How a nanobody's long third loop meets a plasmid stabilization protein

The surface covered by this binder has two contrasting parts: a positively charged stretch rich in arginine, and a patch where greasy side chains sit beside acidic ones. The target is a plasmid stabilization protein from Campylobacterales, possibly one domain of it. The binder is a nanobody, a single antibody domain with three variable loops, CDR1 to CDR3. Every structure and every outcome described here is a computer prediction, and nothing has been tested in the laboratory.

Target sequence: MRIRRSSRFENELGEIIDYIAKDKKSAAKAFNRNLQSAIEKLIEHPSKGRLSEDGYRELVHKGYTVPYLIDDEVILILGIFNQNEWKQK

Starting nanobody sequence: EVQLLESGGGLVQAGDSLRLSCAASGRISSDYTMGWFRQAPGKEREFVAAIRLSDGTTYYADSVKGRFTISRDNAKNTVYLQMNSLKPEDTAIYYCAASDFSLSSPRNFIPAVEYWGQGTQVTVSS

The predicted pose of the binder on its target:
Amino acid sequence: MRIRRSSRFENELGEIIDYIAKDKKSAAKAFNRNLQSAIEKLIEHPSKGRLSEDGYRELVHKGYTVPYLIDDEVILILGIFNQNEWKQK
Amino acid sequence: EVQLLESGGGLVQAGDSLRLSCAASGRISSDYTMGWFRQAPGKEREFVAAIRLSDGTTYYADSVKGRFTISRDNAKNTVYLQMNSLKPEDTAIYYCAASDFSLSSPRNFIPAVEYWGQGTQVTVSS
């Protein structure tokens, strides 16, 4: 299995990293490193995240939710958000 | 950044044909899946058809199979929806949609859409 990240995820992650970095840059770097590690572990446990009613799965990390899909041999990372329900555009 | 522009909608009678076009601009690649959704008044937006740009694999909703054909022109970054044997039930705003993933399951297209067009109205009178 491989992981593909959407443009939406990259943009949303960037905003979160920028928010954390206003307080402390080292905390932002640690957050990103730990988040990416948690995402990569989906390769071994693709069904770890809770299945939503809308058909995507959710990985929760440090108060953030990472919606993702399993599409054949690929894990598709759709976004990342805090406390708000993920909404399709 | 991808922008989608639909055209080809209009008013027709039952049994007629229409062809919708969706021109994509910006950074589009063979990894994209493009397609069409529609929304009738008072109803949820529903999947119509999709095409995987990498290999041309097509997907259709059951309600349009045999009547609608999705196709692509990679040189023009354009997808088409040929709509034959139109019915009043096909009346809706038709939206072009794109995902930056090459999807293997059409069920994944709905949650994976990243870009939407503005929509084009199709009205089929009886």
């Amino acid at each position: 299995m491989r992981i593909r990240r959407s443009s939406r995820f990259e943009n949303e992650l960037g905003e979160i990293i920028d928010y954390i970095a206003k307080d402390k840059k080292s905390a932002a770097k640690a957050f990103n490193r730990n988040l990416q590690s948690a995402i990569e572990k989906l390769i071994e446990h693709p069904s770890k995240g809770r299945l939503s009613e809308d058909g995507y799965r959710e990985l929760v990390h440090k108060g953030y939710t990472v919606p993702y899909l399993i599409d054949d041999e690929v894990i598709l990372i759709l976004g990342i958000f805090n406390q708000n329900e993920w909404k399709q555009k | 950044e991808v922008q989608l522009l639909e055209s080809g909608g209009g008013l027709v009678q039952a049994g007629d044909s229409l062809r919708l076009s969706c021109a994509a601009s910006g950074r589009i690649s063979s990894d994209y899946t493009m397609g069409w959704f529609r929304q009738a008044p008072g109803k949820e937006r529903e999947f119509v058809a999709a095409i995987r740009l990498s290999d041309g694999t097509t997907y259709y909703a059951d309600s349009v199979k045999g009547r609608f054909t999705i196709s692509r022109d990679n040189a023009k970054n354009t997808v088409y929806l040929q709509m034959n044997s139109l019915k009043p039930e096909d009346t809706a705003i038709y939206y072009c949609a794109a995902s930056d993933f090459s999807l293997s399951s059409p069920r994944n297209f709905i949650p994976a859409v990243e870009y939407w067009g503005q929509g084009t109205q199709v009205t089929v009178s009886s």

Residues are numbered sequentially along each chain. In the starting model, CDR3 does most of the work. The binder's D100 hydrogen-bonds to the target's S7, and its F101 lies against the target's R4, R5, S6, L76 and L78. Further along, the backbones of S104 and S105 bond to the target's D71, while N108 and P111 rest on L69. N108 also bonds to D71 and to the backbone of I70, and the backbone of I110 bonds to Q88. Outside CDR3, D31 in CDR1 forms a salt bridge with R4, and the framework residue W116 contacts K89. This nanobody is the first parent sequence.

Problem: D55 sits in CDR2, away from the busy third loop. What does D55→G do, removing a charged side chain altogether?

Solution: The variant is expected to be a weaker binder, so the parent sequence keeps D55. Neither the aspartate nor the glycine holds a steady contact with the target, so the contacts don't explain the drop.

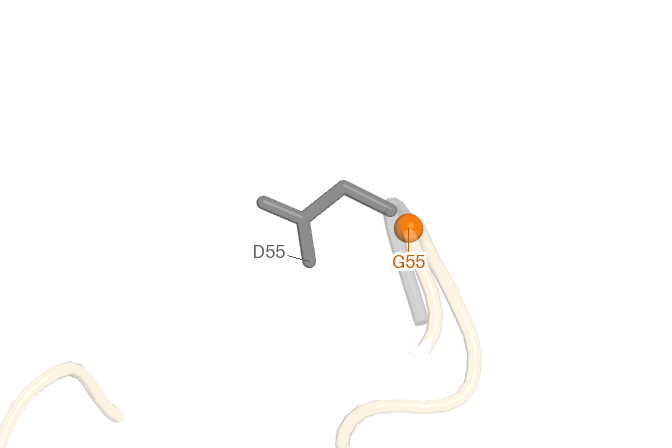
D55→G, with the old side chain in gray and the new one in orange; no target residue (blue) is close enough to be drawn. Throughout, dashed lines are the polar contacts of just the one model drawn; the text goes by what most predictions agree on, which may be fewer bonds.

Problem: Two CDR3 positions change together, L103→Y and V113→K. How does the loop take a larger aromatic residue at one and a positive charge at the other?

Solution: Computed binding goes down by a large margin, and the parent sequence stays as it is. L103 has only a light touch on the target's D71 and L76, and V113 has no lasting contact. The model offers no trustworthy placement for the variant, so its new contacts can't be read. A lysine near the arginine-rich side of the target may be unwelcome, but the pair can't be separated.

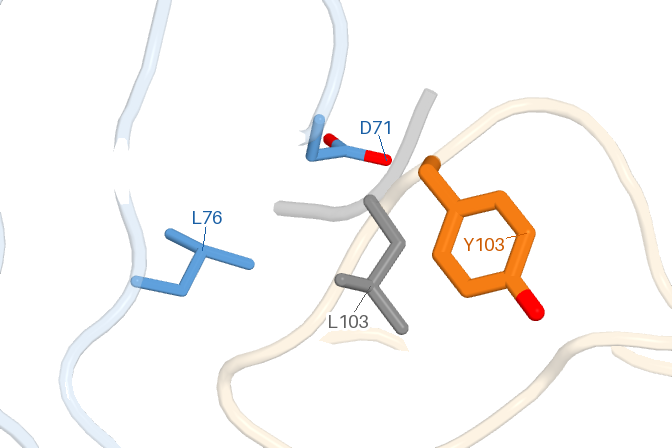
L103→Y laid onto the earlier design's pose, with the target's D71 and L76.

Problem: Now D55→G returns in company, with N108→H and I110→F in CDR3. Does the trio behave differently from the glycine alone?

Solution: This variant is predicted to strengthen binding, and all three replacements carry forward into the parent sequence. H108 still packs on the target's L69 and bonds to D71, now lying against D71 as well, though N108's bond to the backbone of I70 is gone. F110 rests on Q88, where I110 had a backbone hydrogen bond. Nearby, S104 adds a bond to D71 while S105 loses its own. The histidine and phenylalanine rings may offer more contact surface, but the gain belongs to the group; the glycine alone was unfavorable in the earlier background.

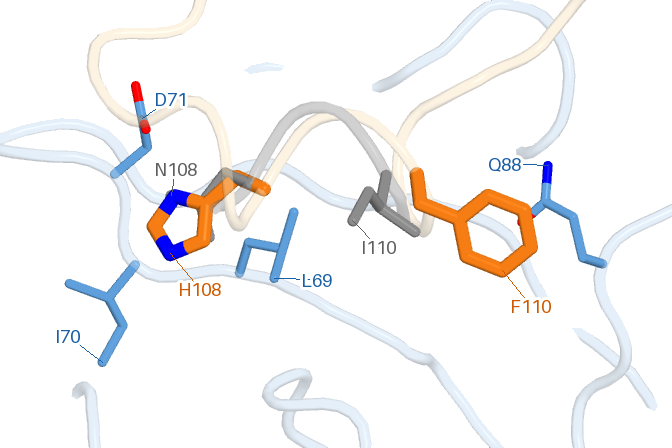
N108→H and I110→F, with the target's L69, I70, D71 and Q88.

Problem: What if the new H108 becomes greasy, H108→L, while E114, near the other end of CDR3, is shortened by E114→D?

Solution: The pair is computed to be strongly unfavorable, and neither replacement is kept. In the parent sequence, H108 packs on the target's L69 and D71 and bonds to D71, while E114 touches S7 and R8 and bonds to the backbone of R8. No reliable pose emerges for the variant. Leucine could still suit L69 but can't hydrogen-bond to D71 through its side chain, a likely part of the loss; the share due to E114→D is unknown.

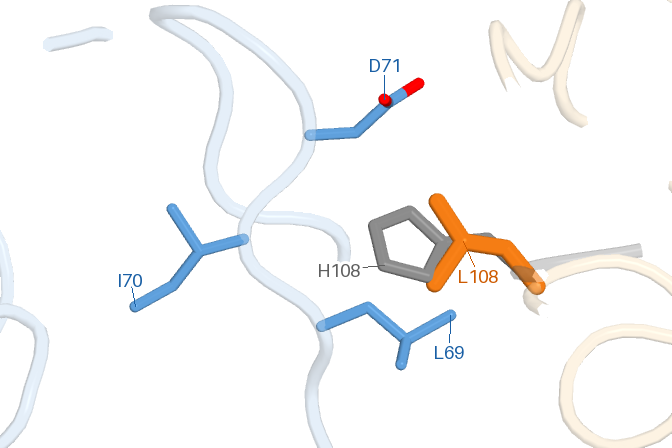
H108→L, with the target's L69, I70 and D71.

Problem: The target's D71 and D72 are both acidic. What do two neighboring arginines in CDR3, S104→R and S105→R, do beside them?

Solution: Predicted binding is about level with the parent sequence, which keeps both serines. R104 retains the backbone bond to D71 and packs on D72, while R105 gains a backbone bond to D71 and a salt bridge with D72. Against that, S104's side-chain bond to D71 disappears, as do D100's backbone bond to R4 and E114's packing on S7. The attraction between opposite charges is plausibly offset by these losses.

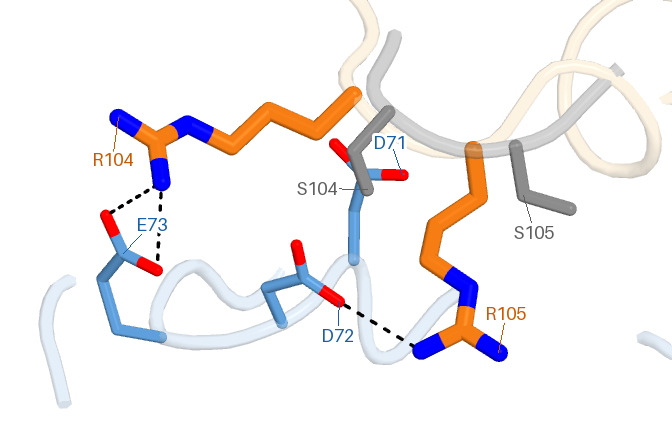
S104→R and S105→R, with the target's D71, D72 and E73.

Problem: Two hydrophobic CDR3 side chains give way to smaller or more polar ones, F110→S and V113→T. Can the loop do without them?

Solution: Computed binding falls steeply, and the parent sequence is unchanged. F110 packs on the target's Q88; V113 makes no steady contact. The variant's placement is too uncertain to read. Losing hydrophobic surface at 110 is a reasonable suspect, but V113→T came along and may share the blame.

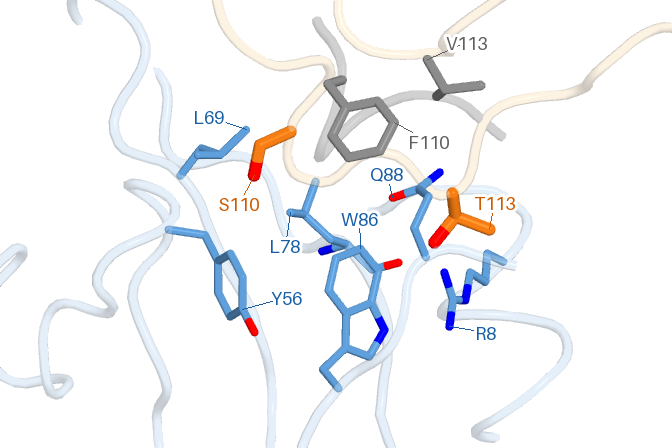
F110→S and V113→T laid onto the earlier design's pose, with the target's R8, Y56, L69, L78, W86 and Q88.

Problem: E114 carries a negative charge in CDR3. What happens when E114→N takes the charge away and leaves a shorter polar side chain?

Solution: The variant is predicted to bind about as well as the parent sequence, so E114 stays. The glutamate packs on the target's S7 and R8 and bonds to the backbone of R8; the asparagine makes only faint contact with S6 and R8. Those visible contacts seem to be worth little in the prediction, and a neutral residue appears tolerable here.

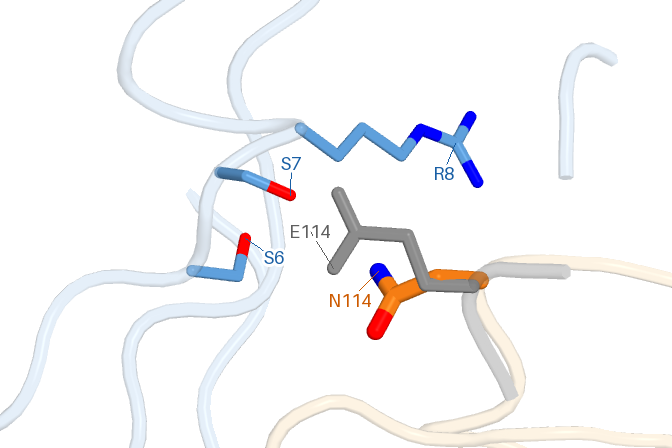
E114→N, with the target's S6, S7 and R8.

Problem: F101 is the large aromatic residue near the start of CDR3. How does a still larger ring, F101→W, fare when A112→L adds bulk farther along?

Solution: It is expected to be a far weaker binder, and both replacements are dropped. F101 packs on the target's R4, R5, S6, L76 and L78, and A112 just grazes L69 and L78. The variant has no dependable pose to compare. Both replacements add size, so crowding is a fair guess, though which of them matters is unresolved.

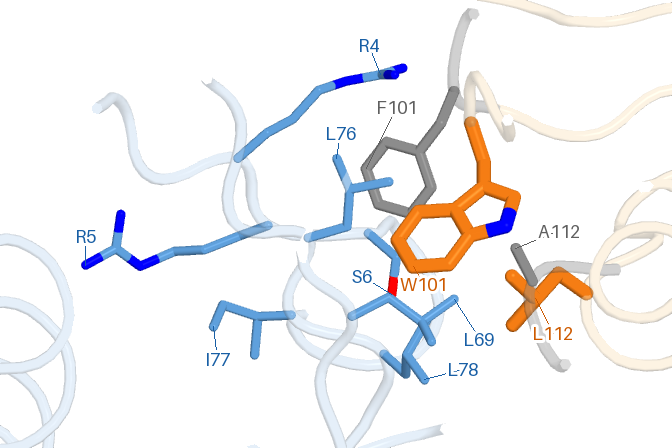
F101→W and A112→L, with the target's R4, R5, S6, L69, L76, I77 and L78.

Problem: S105→Y puts an aromatic ring in the middle of CDR3, and P111→I swaps a rigid proline for a flexible, greasy side chain. What do they do together?

Solution: Together they are computed to be favorable, and both enter the parent sequence. S105 had little contact with D71, whereas Y105 packs on the target's D71 and D72. P111 lay on L69 alone; I111 reaches G55, Y56 and L69. The broader contact at both positions fits the gain, though the two contributions remain unseparated.

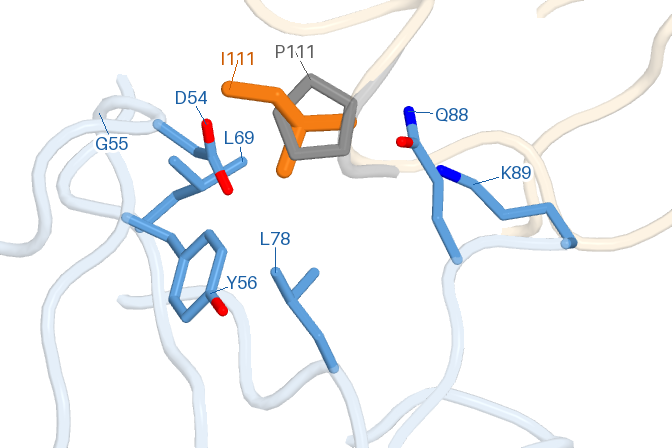
P111→I, with the target's D54, G55, Y56, L69, L78, Q88 and K89.

Problem: One ring replaces another with H108→Y, and E114→H arrives with it. Does aromatic character suffice at these CDR3 positions?

Solution: The prediction is much weaker binding, so H108 and E114 remain. H108 packs on the target's L69 and D71 and bonds to D71; E114 has slight contact with S6, R8 and L78 in this parent sequence. The variant's pose can't be trusted. Tyrosine is bulkier than histidine and may fit poorly beside L69 and D71, but E114→H could equally be responsible.

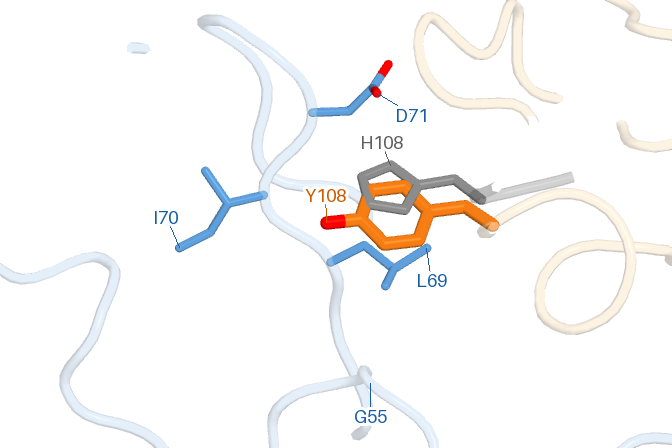
H108→Y, with the target's G55, L69, I70 and D71.

Problem: Position 110 now holds a phenylalanine. What does F110→V do, trading the ring for a compact, branched side chain?

Solution: This single replacement is predicted to strengthen binding, and V110 joins the parent sequence. It does so despite losing visible contact: F110 packs on the target's Q88, while V110 scarcely reaches it. The contacts therefore don't account for the gain. One possibility is that a smaller hydrophobic residue suits the loop itself better.

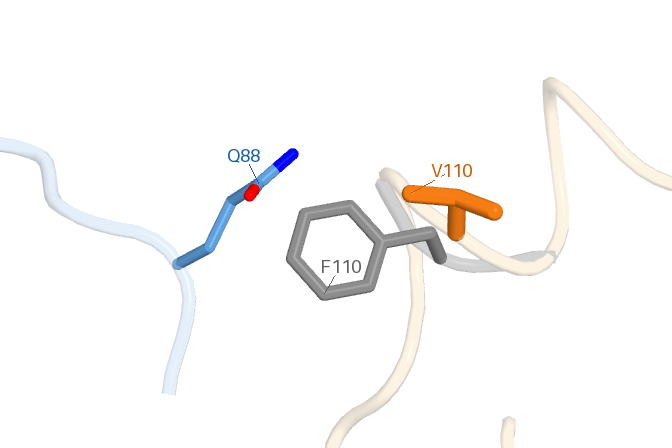
F110→V, with the target's Q88.

Problem: The starting nanobody had asparagine at 108. In the present parent sequence, what does H108→N do on its own?

Solution: The variant is expected to be a weaker binder, and H108 stays. The asparagine packs on the target's L69 and bonds to D71, and it even regains a bond to the backbone of I70. What it lacks is the histidine's packing on D71. The ring's larger surface may count for more than the extra hydrogen bond.

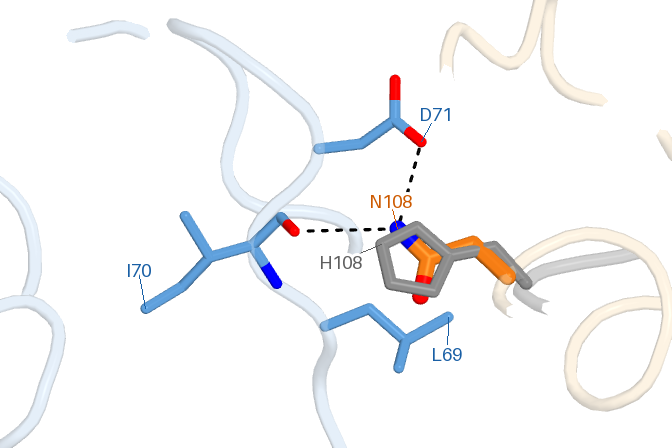
H108→N, with the target's L69, I70 and D71.

Problem: Three CDR3 positions move at once: Y105→L, I111→L and E114→D. Each new side chain resembles the old one in size or character, but how does the set perform?

Solution: Binding is predicted to weaken greatly, and the parent sequence keeps all three of its residues. Y105 packs on the target's D72 and bonds to it, I111 covers G55, Y56 and L69, and E114 meets S7 and R8. The model can't place the variant with confidence. Leucine at 105 can't replace the tyrosine's bond to D72, which may contribute, but three simultaneous changes leave the cause open.

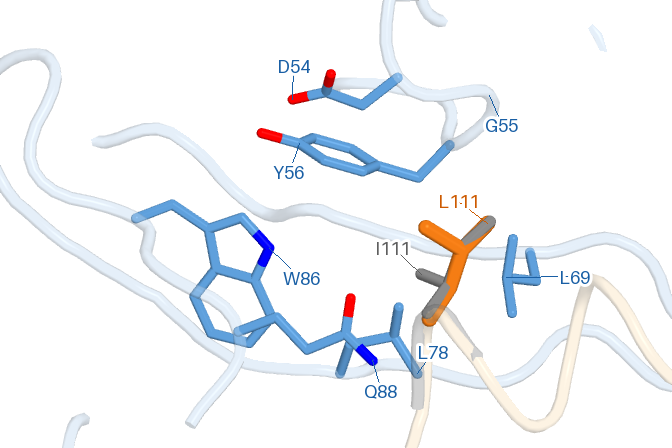
I111→L, with the target's D54, G55, Y56, L69, L78, W86 and Q88.

Problem: Arginine comes back at one position only. With Y105 now next door, how does S104→R do?

Solution: Computed binding goes down, so the serine is retained. R104 keeps the backbone bond to the target's D71, packs on D72 and forms a salt bridge with it. In exchange, it gives up the serine side chain's bonds to D71 and D72. The new charge pair evidently doesn't pay for itself in the prediction; the cost of holding a long, flexible side chain in place may be one reason.

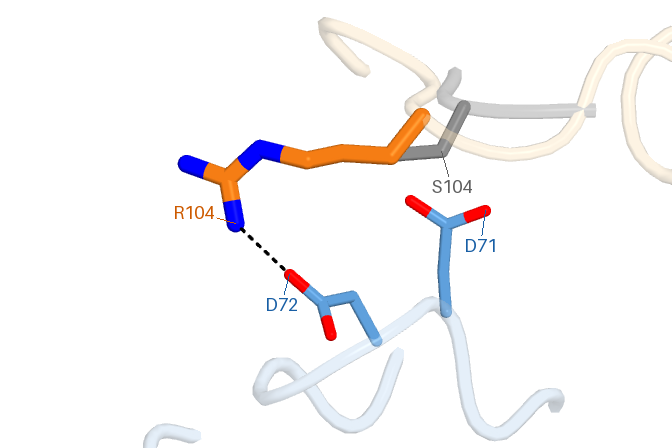
S104→R, with the target's D71 and D72.

Problem: E114→K reverses the charge at the position where asparagine was tried. What does a positive side chain do there?

Solution: The replacement is computed to be highly unfavorable, and E114 is kept. The glutamate's packing on the target's S7 and R8, and its bond to the backbone of R8, give way to a single bond to S7. W116 also loses its packing on K89. Repulsion between the lysine and the nearby positive R8 is a likely cause, consistent with neutral asparagine being tolerated.

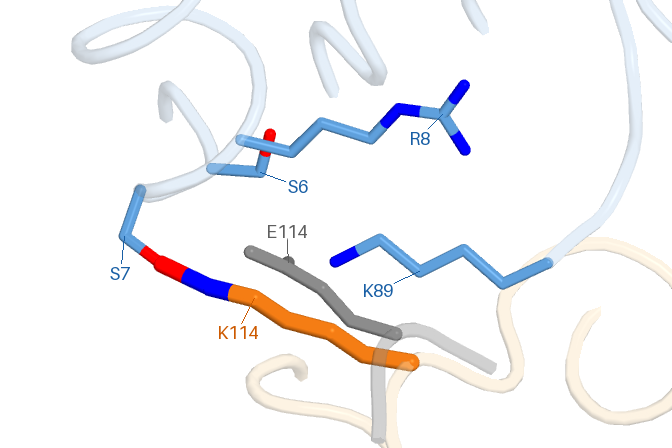
E114→K, with the target's S6, S7, R8 and K89.

Problem: Y115 lies at the end of CDR3. What does Y115→F do, removing just a hydroxyl group?

Solution: Predicted binding is essentially unchanged, and the parent sequence keeps Y115. Both residues only brush the target's S7, so the hydroxyl seems to matter little here.

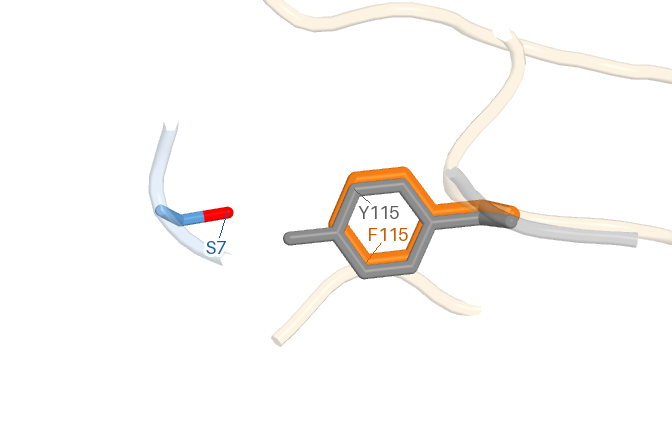
Y115→F, with the target's S7.

The overall best design is thus the parent sequence carrying D55→G, S105→Y, N108→H, I110→V and P111→I relative to the start. It is predicted to bind far more strongly than the starting nanobody.

Final nanobody sequence: EVQLLESGGGLVQAGDSLRLSCAASGRISSDYTMGWFRQAPGKEREFVAAIRLSGGTTYYADSVKGRFTISRDNAKNTVYLQMNSLKPEDTAIYYCAASDFSLSYPRHFVIAVEYWGQGTQVTVSS

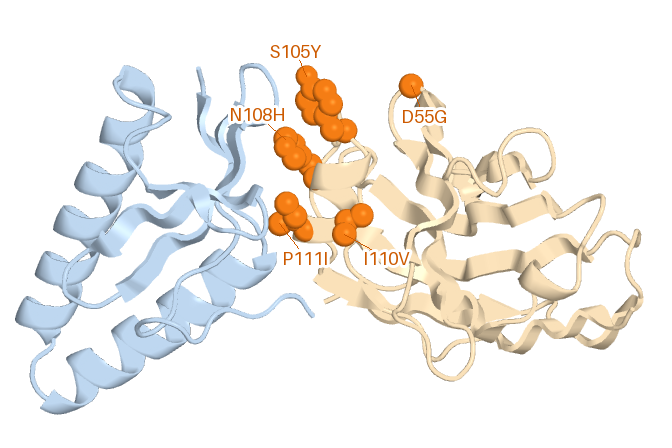
The whole final complex, with the target in pale blue, the binder in pale orange, and the side chains that differ from the start as orange spheres.

What, then, does this target want from a binder? The predictions favor a CDR3 that serves both parts of the surface. Toward the arginine-rich stretch, D100 bonds to S7 and F101 packs on R4, R5, S6 and L76. Keeping that phenylalanine is the cautious choice, since tryptophan was tried only alongside A112→L. At 114, negative or neutral polar residues are workable, but a positive charge is best avoided; the aspartate and histidine variants also did badly, always with other changes present.

Toward the acidic and greasy patch, position 108 favors histidine, which combines packing on L69 and D71 with a bond to D71. Asparagine alone is predicted to be weaker, and leucine and tyrosine fared badly in combinations. A small serine at 104 looks better than arginine, even with acidic neighbors: a new salt bridge is no guarantee of a gain. Tyrosine at 105 and isoleucine at 111 look useful as a pair, covering D72 and the G55, Y56 and L69 area. At 110, a compact hydrophobic valine is favored over phenylalanine, and serine is a doubtful choice. That position, like 55, is a reminder that visible contacts don't explain every prediction.